The target is the large ribosomal subunit protein uL23 from the Microgenomates group, and the chain shown may be one domain of it. In the ribosome, uL23 binds ribosomal RNA. Every structure and every outcome below comes from a structure prediction model; no assay has measured any of them, and whether any design really binds is unknown.

Target sequence: METSQILTRPIISEKSLNQAALGWYTFAVATQARKPEIKKAVEETFGVKVLAVKTMIVKGKKRRVGRRQRLITTSPWKKALVKLPTEQKIDLFEVKK

The binder is a 72-residue minibinder that meets the target through two helices.

Starting design: HEAAERAARMRALYREAQREMDRLFERMIRLVERRAREGDDDDEEFREAQRRFRELMRRLLEERAEILREQQ

Structure prediction before any mutation:
Amino acid sequence: METSQILTRPIISEKSLNQAALGWYTFAVATQARKPEIKKAVEETFGVKVLAVKTMIVKGKKRRVGRRQRLITTSPWKKALVKLPTEQKIDLFEVKK
Amino acid sequence: HEAAERAARMRALYREAQREMDRLFERMIRLVERRAREGDDDDEEFREAQRRFRELMRRLLEERAEILREQQ
């Protein structure tokens, strides 16, 4: 799979920035993407080494739509947390104090 | 209240940063795909996009830190 088919976008939130301080960086990824594919895609896109990848499925929400209030479930999506080595923390999300 | 105002400023900061990051990331991905098809043509354009991504993140963290310091 190509990088554009794997990485959807970086996630910017208070939680993701807190995790970045611990060396974990957050991305939305394709639901079919596997950890080795995610690792390669991040390394290619950012020119960094990746130590570990964690993935999880974020469940869809049930919503009522239309006049009949039919119940539908929004699509689930996959989140990836990517661990970078300490010596590379500066390159992506760290600010020197 | 000042705490509510800071929280609103933080949310606005993250929303704007997410929009800027999404645009830049889309450009980076297009360049990665072009590189894969055509070899390493325009590597300087790709490296510049990577530098801008890092600079945008650095700015985001600095602005966040400034808002947090105003709590004093």

The site centers on the target's N-terminal stretch. It runs from Glu2, Thr3 and Ser4 through the strand residues Thr8, Arg9 and Pro10 and the loop residues Ile11 to Ser13, into a helix carrying Glu14, Leu17, Asn18, Ala20 and Ala21. Tyr25 and Phe27 on a neighboring strand, Glu44 to Gly47, and Glu87 and Gln88 complete it. The surface is mostly apolar, with acidic residues toward its edges and one prominent base, Arg9.

In the starting design, Phe25 on the binder's helix 1 lies against target residues Leu7 to Pro10 and Phe46. Around it, Met21 covers Pro10 and Ile12, Gln18 hydrogen-bonds to the backbone of those same two residues, and Asp22 forms a salt bridge with Arg9. Tyr14 reaches the Glu14 region. Helix 2 adds Phe53, Leu60, Leu61 and Arg64. Each variant is compared with the baseline, meaning the best-ranked design so far, and its mutations carry forward only if it becomes the new baseline.

The first variant combines Q18G on helix 1 with L61K on helix 2. Owing to Q18G and L61K, the predicted complex weakens, and the baseline stays. Gln18 loses its hydrogen bonds to the backbone of target Pro10 and Ile12, which glycine, having no side chain, cannot replace. Leu61 rests on target Glu94 and Val95; Lys61 instead hydrogen-bonds to the backbone of Phe93. The two effects are not separated.

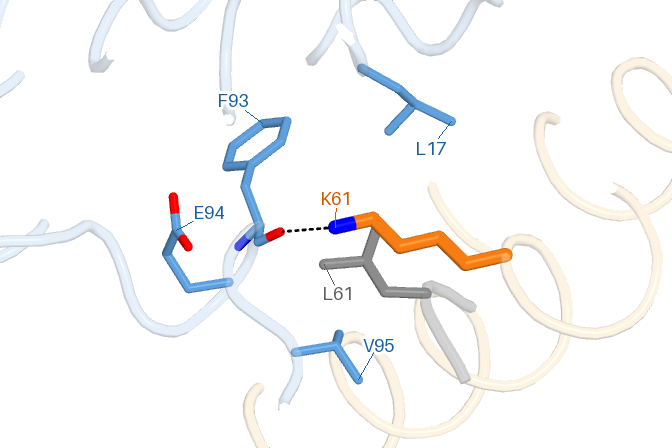
Close-up of L61K, with the old side chain in gray, the new one in orange and target residues Leu17, Phe93, Glu94 and Val95 in blue. These views use one predicted model apiece and draw its polar contacts as dashes; only those that persist from model to model count as bonds in the text.

The next variant carries Y14M and A17P on helix 1, and F53E and E62H on helix 2. With the starting design still the baseline, this set is predicted to lower affinity for the target by a wide margin, and it is not kept. Tyr14 had touched target Ile12, Ser13, Glu14 and Leu17, and Phe53 had covered Pro10, Phe46 and Leu92; Ala17 and Glu62 contributed little or nothing. The model settles on no reliable placement for the variant, so its new contacts cannot be read. Proline inside a helix often disrupts it, which may be part of the cause.

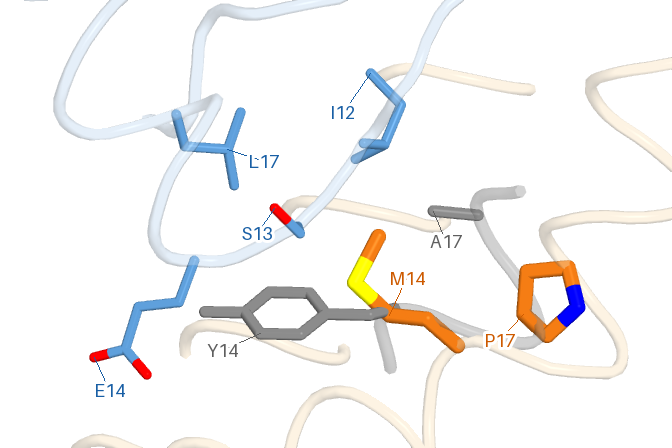
Close-up of Y14M and A17P, with target residues Ile12, Ser13, Glu14 and Leu17 drawn.

D22W on helix 1 is then paired with L61I on helix 2. Here is the call for D22W and L61I: predicted binding is down, and the baseline stands. Asp22 forms a salt bridge with target Arg9, while Trp22 merely lies against that residue. Ile61 keeps Leu61's contacts with Glu94 and Val95, and Ile29 gains one with Leu7. The lost pairing of opposite charges is a plausible reason, though the variant does not isolate it.

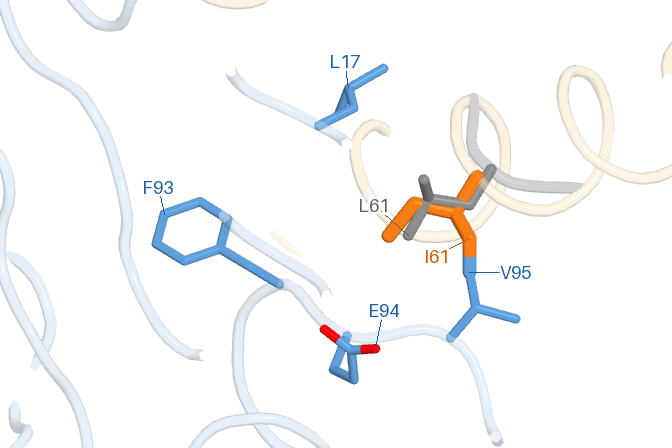
Close-up of L61I, with target residues Leu17, Phe93, Glu94 and Val95 drawn.

Two neighbors on helix 2 change together in L60W and L61E. Note: L60W with L61E is expected to weaken the complex with the target, so neither is carried forward. Leu60 bridges target Ile12 and Leu17, but Trp60 holds only Leu17. Glu61 loses contact with Glu94 and Val95, perhaps because Glu94 carries the same charge. The salt bridge from binder Arg64 to target Glu14 also disappears, as does Glu33's packing against Ser4.

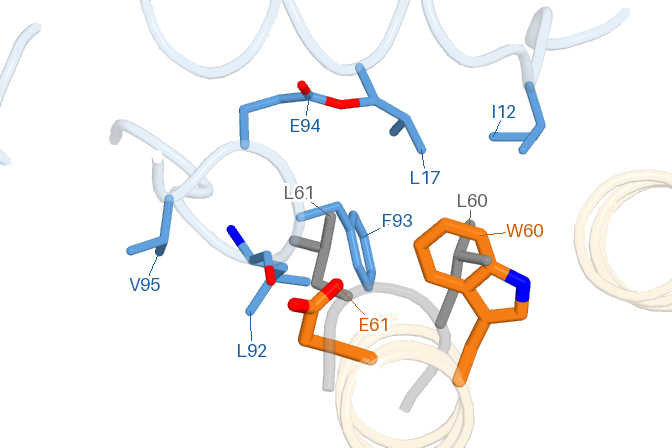
Close-up of L60W and L61E, with target residues Ile12, Leu17, Leu92, Phe93, Glu94 and Val95 drawn.

Four mutations come next: Y14K, F25D and E33Y on helix 1, and L61F on helix 2. Once they are introduced, the modelled interaction between this binder and the target weakens greatly, and the baseline is unchanged. The variant has no dependable predicted placement. What it gives up includes the broad apolar contact of Phe25, Tyr14's contacts around Glu14, and Glu33's hydrogen bond to target Ser4. A charged aspartate is probably a poor substitute for phenylalanine on this apolar surface, but the other three mutations may contribute.

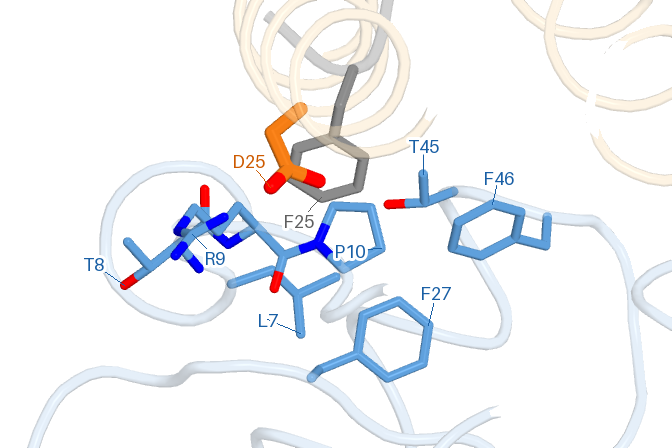
Close-up of F25D, with the variant laid onto the earlier design's pose and target residues Leu7, Thr8, Arg9, Pro10, Phe27, Thr45 and Phe46 drawn.

M21N is a single mutation in the middle of helix 1. Owing to M21N, the complex is predicted to weaken, and methionine stays. Met21 lies across target Pro10 and Ile12; Asn21 keeps only Ile12. Gln50 on helix 2 also loses its hydrogen bond to the backbone of Thr45. A short polar amide probably suits this apolar patch less well than methionine's longer side chain.

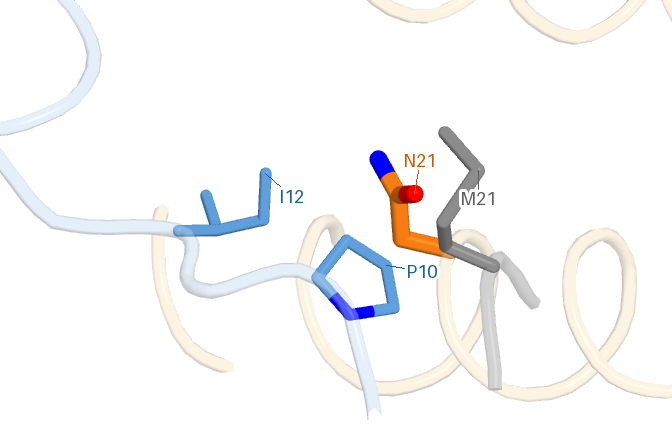
Close-up of M21N, with target residues Pro10 and Ile12 drawn.

F25H is tested alongside E62D. With the same baseline, F25H and E62D together lower predicted affinity for the target, and both are dropped. His25 stays near target Leu7, Thr8, Arg9 and Pro10 and even gains hydrogen bonds to the backbone of Leu7 and Thr8, but it loses Phe46. Residue 62 touches nothing on the target in either form. Histidine's smaller, more polar ring may fill the apolar surface less well.

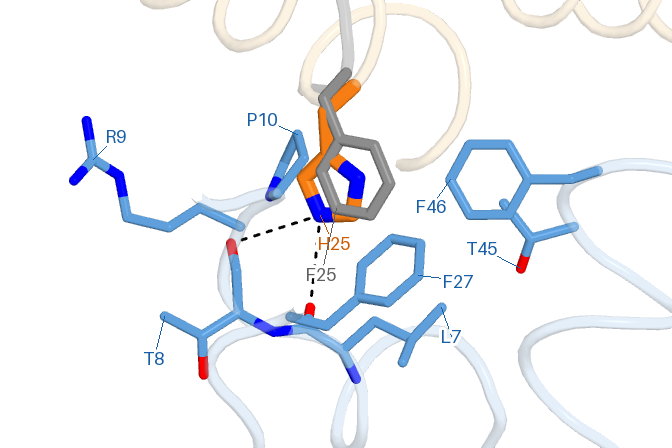
Close-up of F25H, with target residues Leu7, Thr8, Arg9, Pro10, Phe27, Thr45 and Phe46 drawn.

Helix 1 changes twice in the variant with M21D and E33K. Here is the call for M21D and E33K: binding is predicted to go down, leaving the baseline in place. Asp21 still reaches target Pro10 and Ile12, and Gln18 gains contact with Arg9. Glu33, however, had hydrogen-bonded to Ser4 despite lying near the like-charged Glu2, and Lys33 only grazes Ser4. Losing that hydrogen bond may matter, but the contacts do not separate the two mutations.

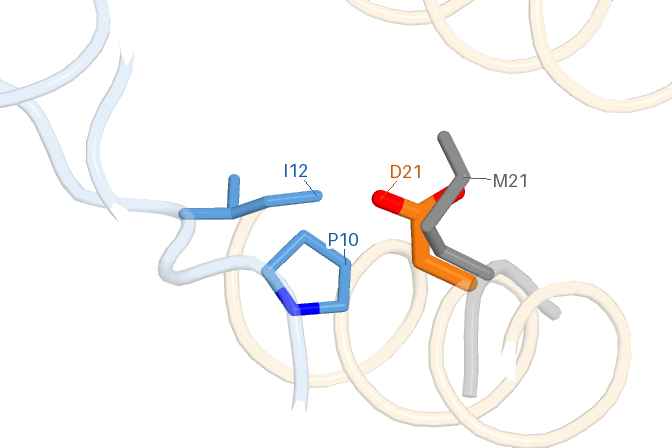
Close-up of M21D, with target residues Pro10 and Ile12 drawn.

A36R, near the end of helix 1, is joined by F53Y on helix 2. Note: A36R with F53Y is expected to strengthen the complex with the target, and this variant becomes the baseline. Ala36 touches nothing, whereas Arg36 forms salt bridges with target Glu2 and Glu44 and a hydrogen bond to Thr3. Tyr53 keeps Phe46 but gives up Pro10 and Leu92. The new pairing of opposite charges probably helps, though F53Y is not tested apart from it.

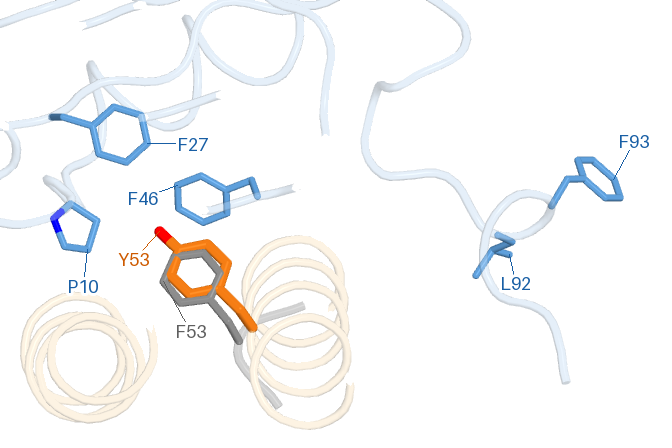
Close-up of F53Y, with target residues Pro10, Phe27, Phe46, Leu92 and Phe93 drawn.

Against this new baseline, D22T is combined with E44A, Y53F and R64N. Once these four are introduced, the interaction between this binder and the target is predicted to weaken, and none is retained. Thr22 loses the salt bridge to target Arg9, and Asn64 loses the one to target Glu14 while keeping Leu17 and Asn18. Phe53 regains Pro10, and binder residue 44 has no target contact before or after. The two missing salt bridges are a likely reason, with their separate shares unknown.

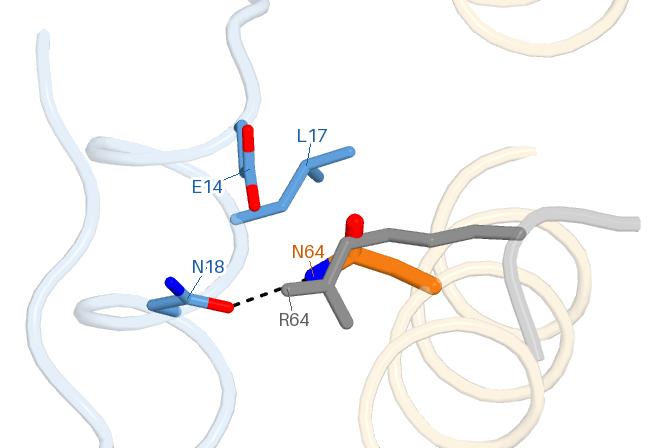
Close-up of R64N, with target residues Glu14, Leu17 and Asn18 drawn.

Y14L and I29L, both on helix 1, form the next variant. Owing to Y14L and I29L, the predicted complex strengthens, and both mutations enter the baseline. Leu14 retains target Ser13, Glu14 and Leu17 but loses Ile12 and the hydrogen bond to Glu14. Leu29 exchanges Thr3 for Leu7 while keeping Ser4. Arg64 loses its salt bridge to Glu14 as well, so the contacts do not readily explain the gain.

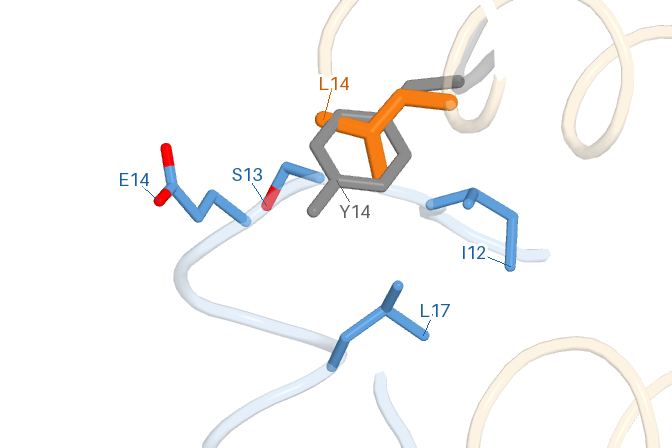
Close-up of Y14L, with target residues Ile12, Ser13, Glu14 and Leu17 drawn.

On helix 2, L61K now returns, this time with R64K. With the updated baseline, L61K and R64K lower predicted affinity for the target, so Leu61 and Arg64 remain. Leu61 now rests on target Leu17; Lys61 makes only fleeting contact with Ala20 and Glu87. Lys64 keeps Leu17 and the hydrogen bond to Asn18, and touches Glu14. Exchanging apolar leucine for a charged chain beside Leu17 may be the cost, but the pair is not separated.

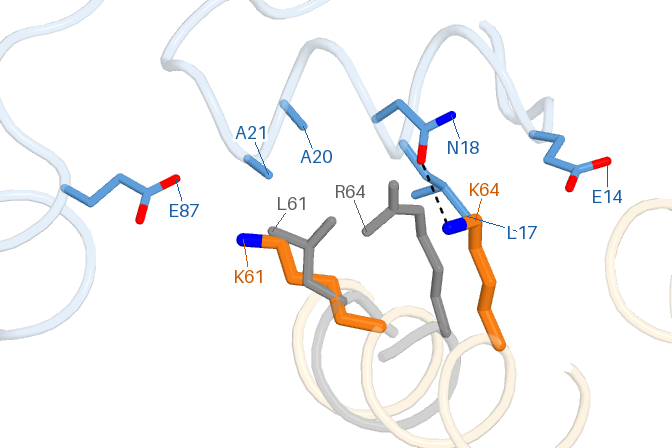
Close-up of L61K and R64K, with target residues Glu14, Leu17, Asn18, Ala20, Ala21 and Glu87 drawn.

A broader set follows: M28I and V32M on helix 1, with R54W and L61M on helix 2. Here is the call for these four: predicted binding is about flat, and the baseline is kept. Trp54 gains target Tyr25, Phe46 and Leu84, where Arg54 touches nothing. Ile28 matches Met28, Met32 adds Thr45, and Met61 trades Leu17 for Ala20. Elsewhere, Phe25 loses Phe27, Leu29 loses Ser4, and Glu33 loses its hydrogen bond to Ser4. Gains and losses may offset each other.

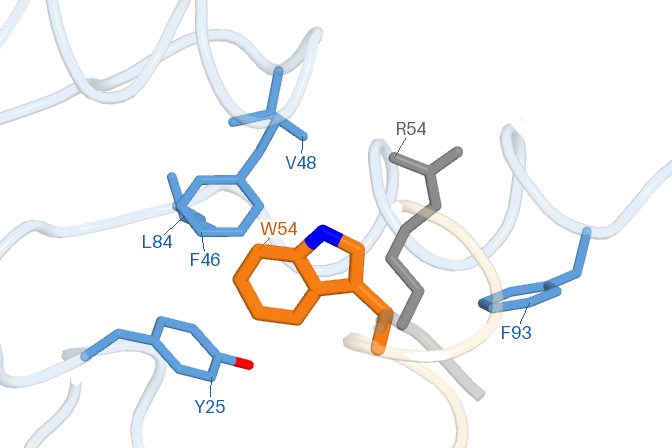
Close-up of R54W, with target residues Tyr25, Phe46, Val48, Leu84 and Phe93 drawn.

F25Q stands alone, so its effect can be assigned. Note: F25Q is expected to weaken the complex with the target, and by a large amount; phenylalanine stays. Gln25 still lies against target Arg9, Pro10, Phe27 and Phe46 but loses Leu7 and Thr8. A few other residues gain contacts, without making up the difference. The likely reason is the loss of an apolar aromatic ring from an apolar surface.

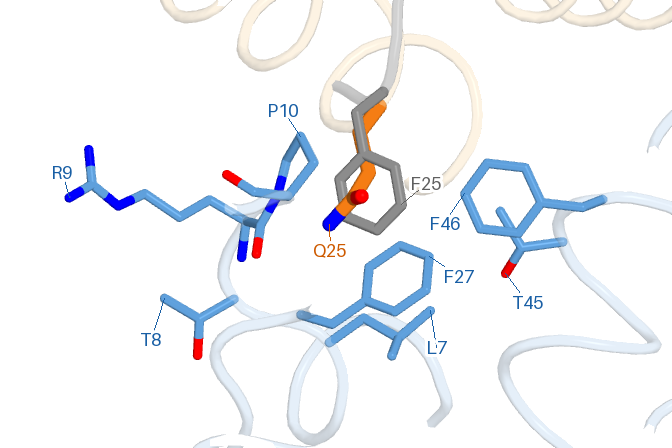
Close-up of F25Q, with target residues Leu7, Thr8, Arg9, Pro10, Phe27, Thr45 and Phe46 drawn.

R64F, on helix 2, is another single mutation. Once R64F is introduced, the modelled interaction between this binder and the target strengthens, and Phe64 joins the baseline. Arg64 had lain against target Leu17 and Asn18 and hydrogen-bonded to Asn18. Phe64 gives up that bond but covers Glu14, Leu17 and Asn18, and Met10 also reaches Glu14. An apolar ring probably suits Leu17 better than a charged chain does.

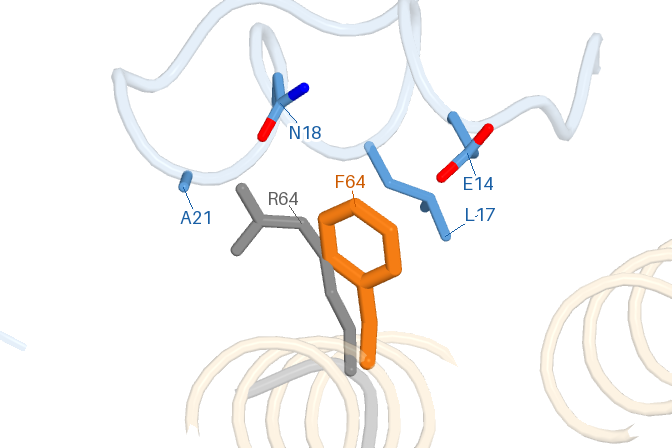
Close-up of R64F, with target residues Glu14, Leu17, Asn18 and Ala21 drawn.

M21I on helix 1 is then combined with L60F on helix 2. Owing to M21I and L60F, the complex is predicted to weaken, and the baseline holds. Ile21 touches target Pro10 rather than Ile12, and Phe60 loses both Ile12 and Leu17. Tyr53 gains Pro10 and Met57 gains Ile12, while Phe25 loses Thr8. The larger ring at position 60 may not fit where leucine does, although M21I could share the blame.

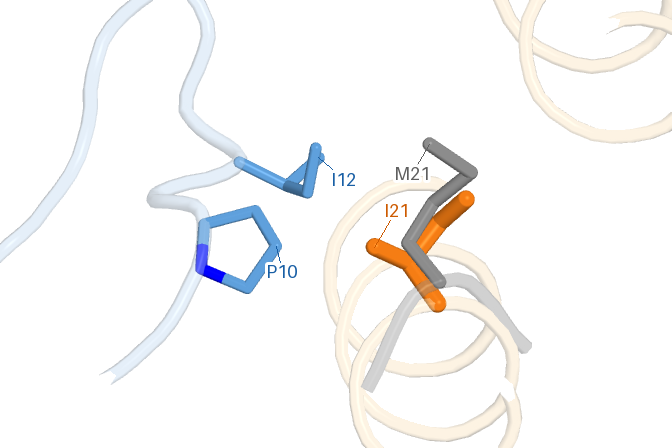
Close-up of M21I, with target residues Pro10 and Ile12 drawn.

L24V on helix 1 comes with F46L, L61M and L68Q on helix 2. With the Phe64 design as the baseline, this set raises predicted affinity for the target and replaces it. Met61 keeps target Leu17 and Ala20 and adds Ala21, while Gln68 forms a hydrogen bond to Asn18. Leu46 touches Glu44 and Thr45 only lightly, and residue 24 has no target contact in either form. Arg36 loses its salt bridge to Glu44. Methionine's long, flexible apolar chain may help, but no single mutation can take the credit.

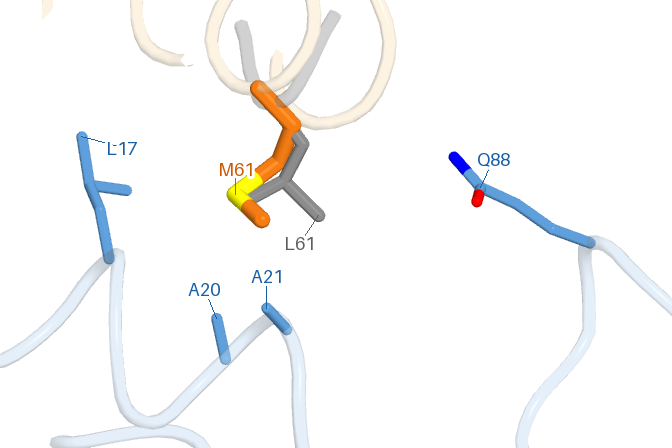
Close-up of L61M, with target residues Leu17, Ala20, Ala21 and Gln88 drawn.

The last variant has L14Y and R36K on helix 1, with Q50R and F64H on helix 2. Here is the call for L14Y, R36K, Q50R and F64H: binding is predicted to be down, and none is adopted. Tyr14 adds target Leu17, and Arg50 extends its backbone hydrogen bonding to Glu44 as well as Thr45. Lys36 pairs with Glu44 instead of Glu2. His64 gains a hydrogen bond to Asn18, yet Met61 loses Leu17 and Val32 loses Thr3. Replacing Phe64 with a more polar ring may contribute, but the contacts leave the cause open.

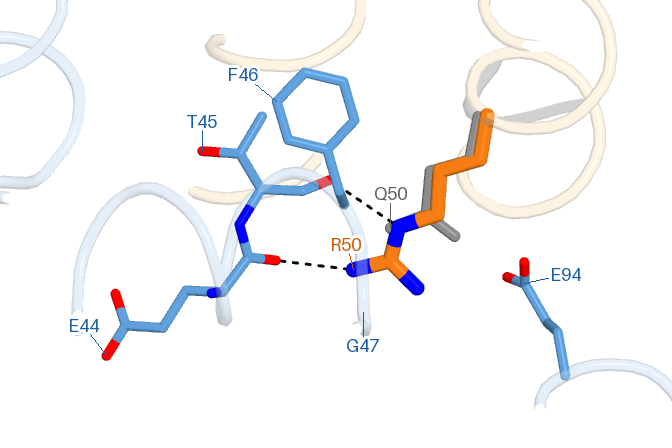
Close-up of Q50R, with target residues Glu44, Thr45, Phe46, Gly47 and Glu94 drawn.

The best design overall is therefore the one that entered this last comparison as the baseline, and it is predicted to be far better than the starting design.

Final design: HEAAERAARMRALLREAQREMDRVFERMLRLVERRRREGDDDDEELREAQRRYRELMRRLMEEFAEIQREQQ

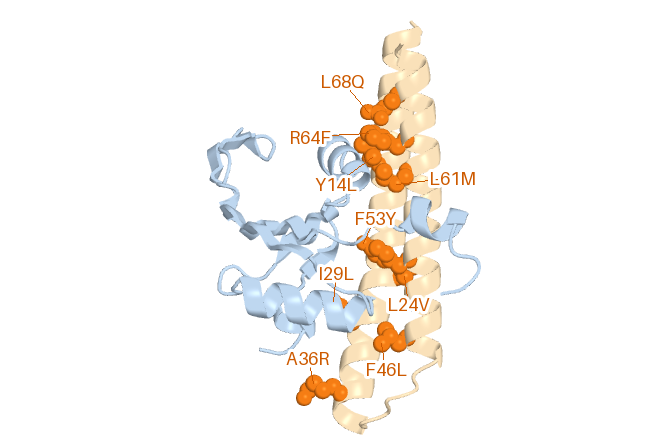
The whole final complex, with the target in pale blue, the binder in pale orange and the side chains that differ from the start as orange spheres.

Taken together, the predictions favor an apolar core with a few well-placed polar contacts. Position 25 has the clearest need: phenylalanine against target Leu7, Arg9, Pro10, Phe27 and Phe46. Glutamine there is costly on its own, and the variants with histidine or aspartate also fare worse. Position 21 favors methionine over Pro10 and Ile12; asparagine alone weakens the prediction, while aspartate and isoleucine do so only in company. At position 64, phenylalanine beside Glu14, Leu17 and Asn18 improves on arginine by itself, and the sets carrying asparagine, lysine or histidine there all lose ground.

Other lessons are more tentative because mutations came together. Leucine at 60 looks preferable to tryptophan or phenylalanine, and an apolar chain at 61, lately methionine, looks preferable to lysine or glutamate. Leucine at 14 appears in an improved set, though its contacts do not show why. Among polar positions, Asp22 opposite Arg9, Gln18 on the backbone of Pro10 and Ile12, and Arg36 near Glu2 all seem worth keeping. The predictions advise against placing polar or charged groups on the apolar center, removing the partner of Arg9, or putting proline within a helix.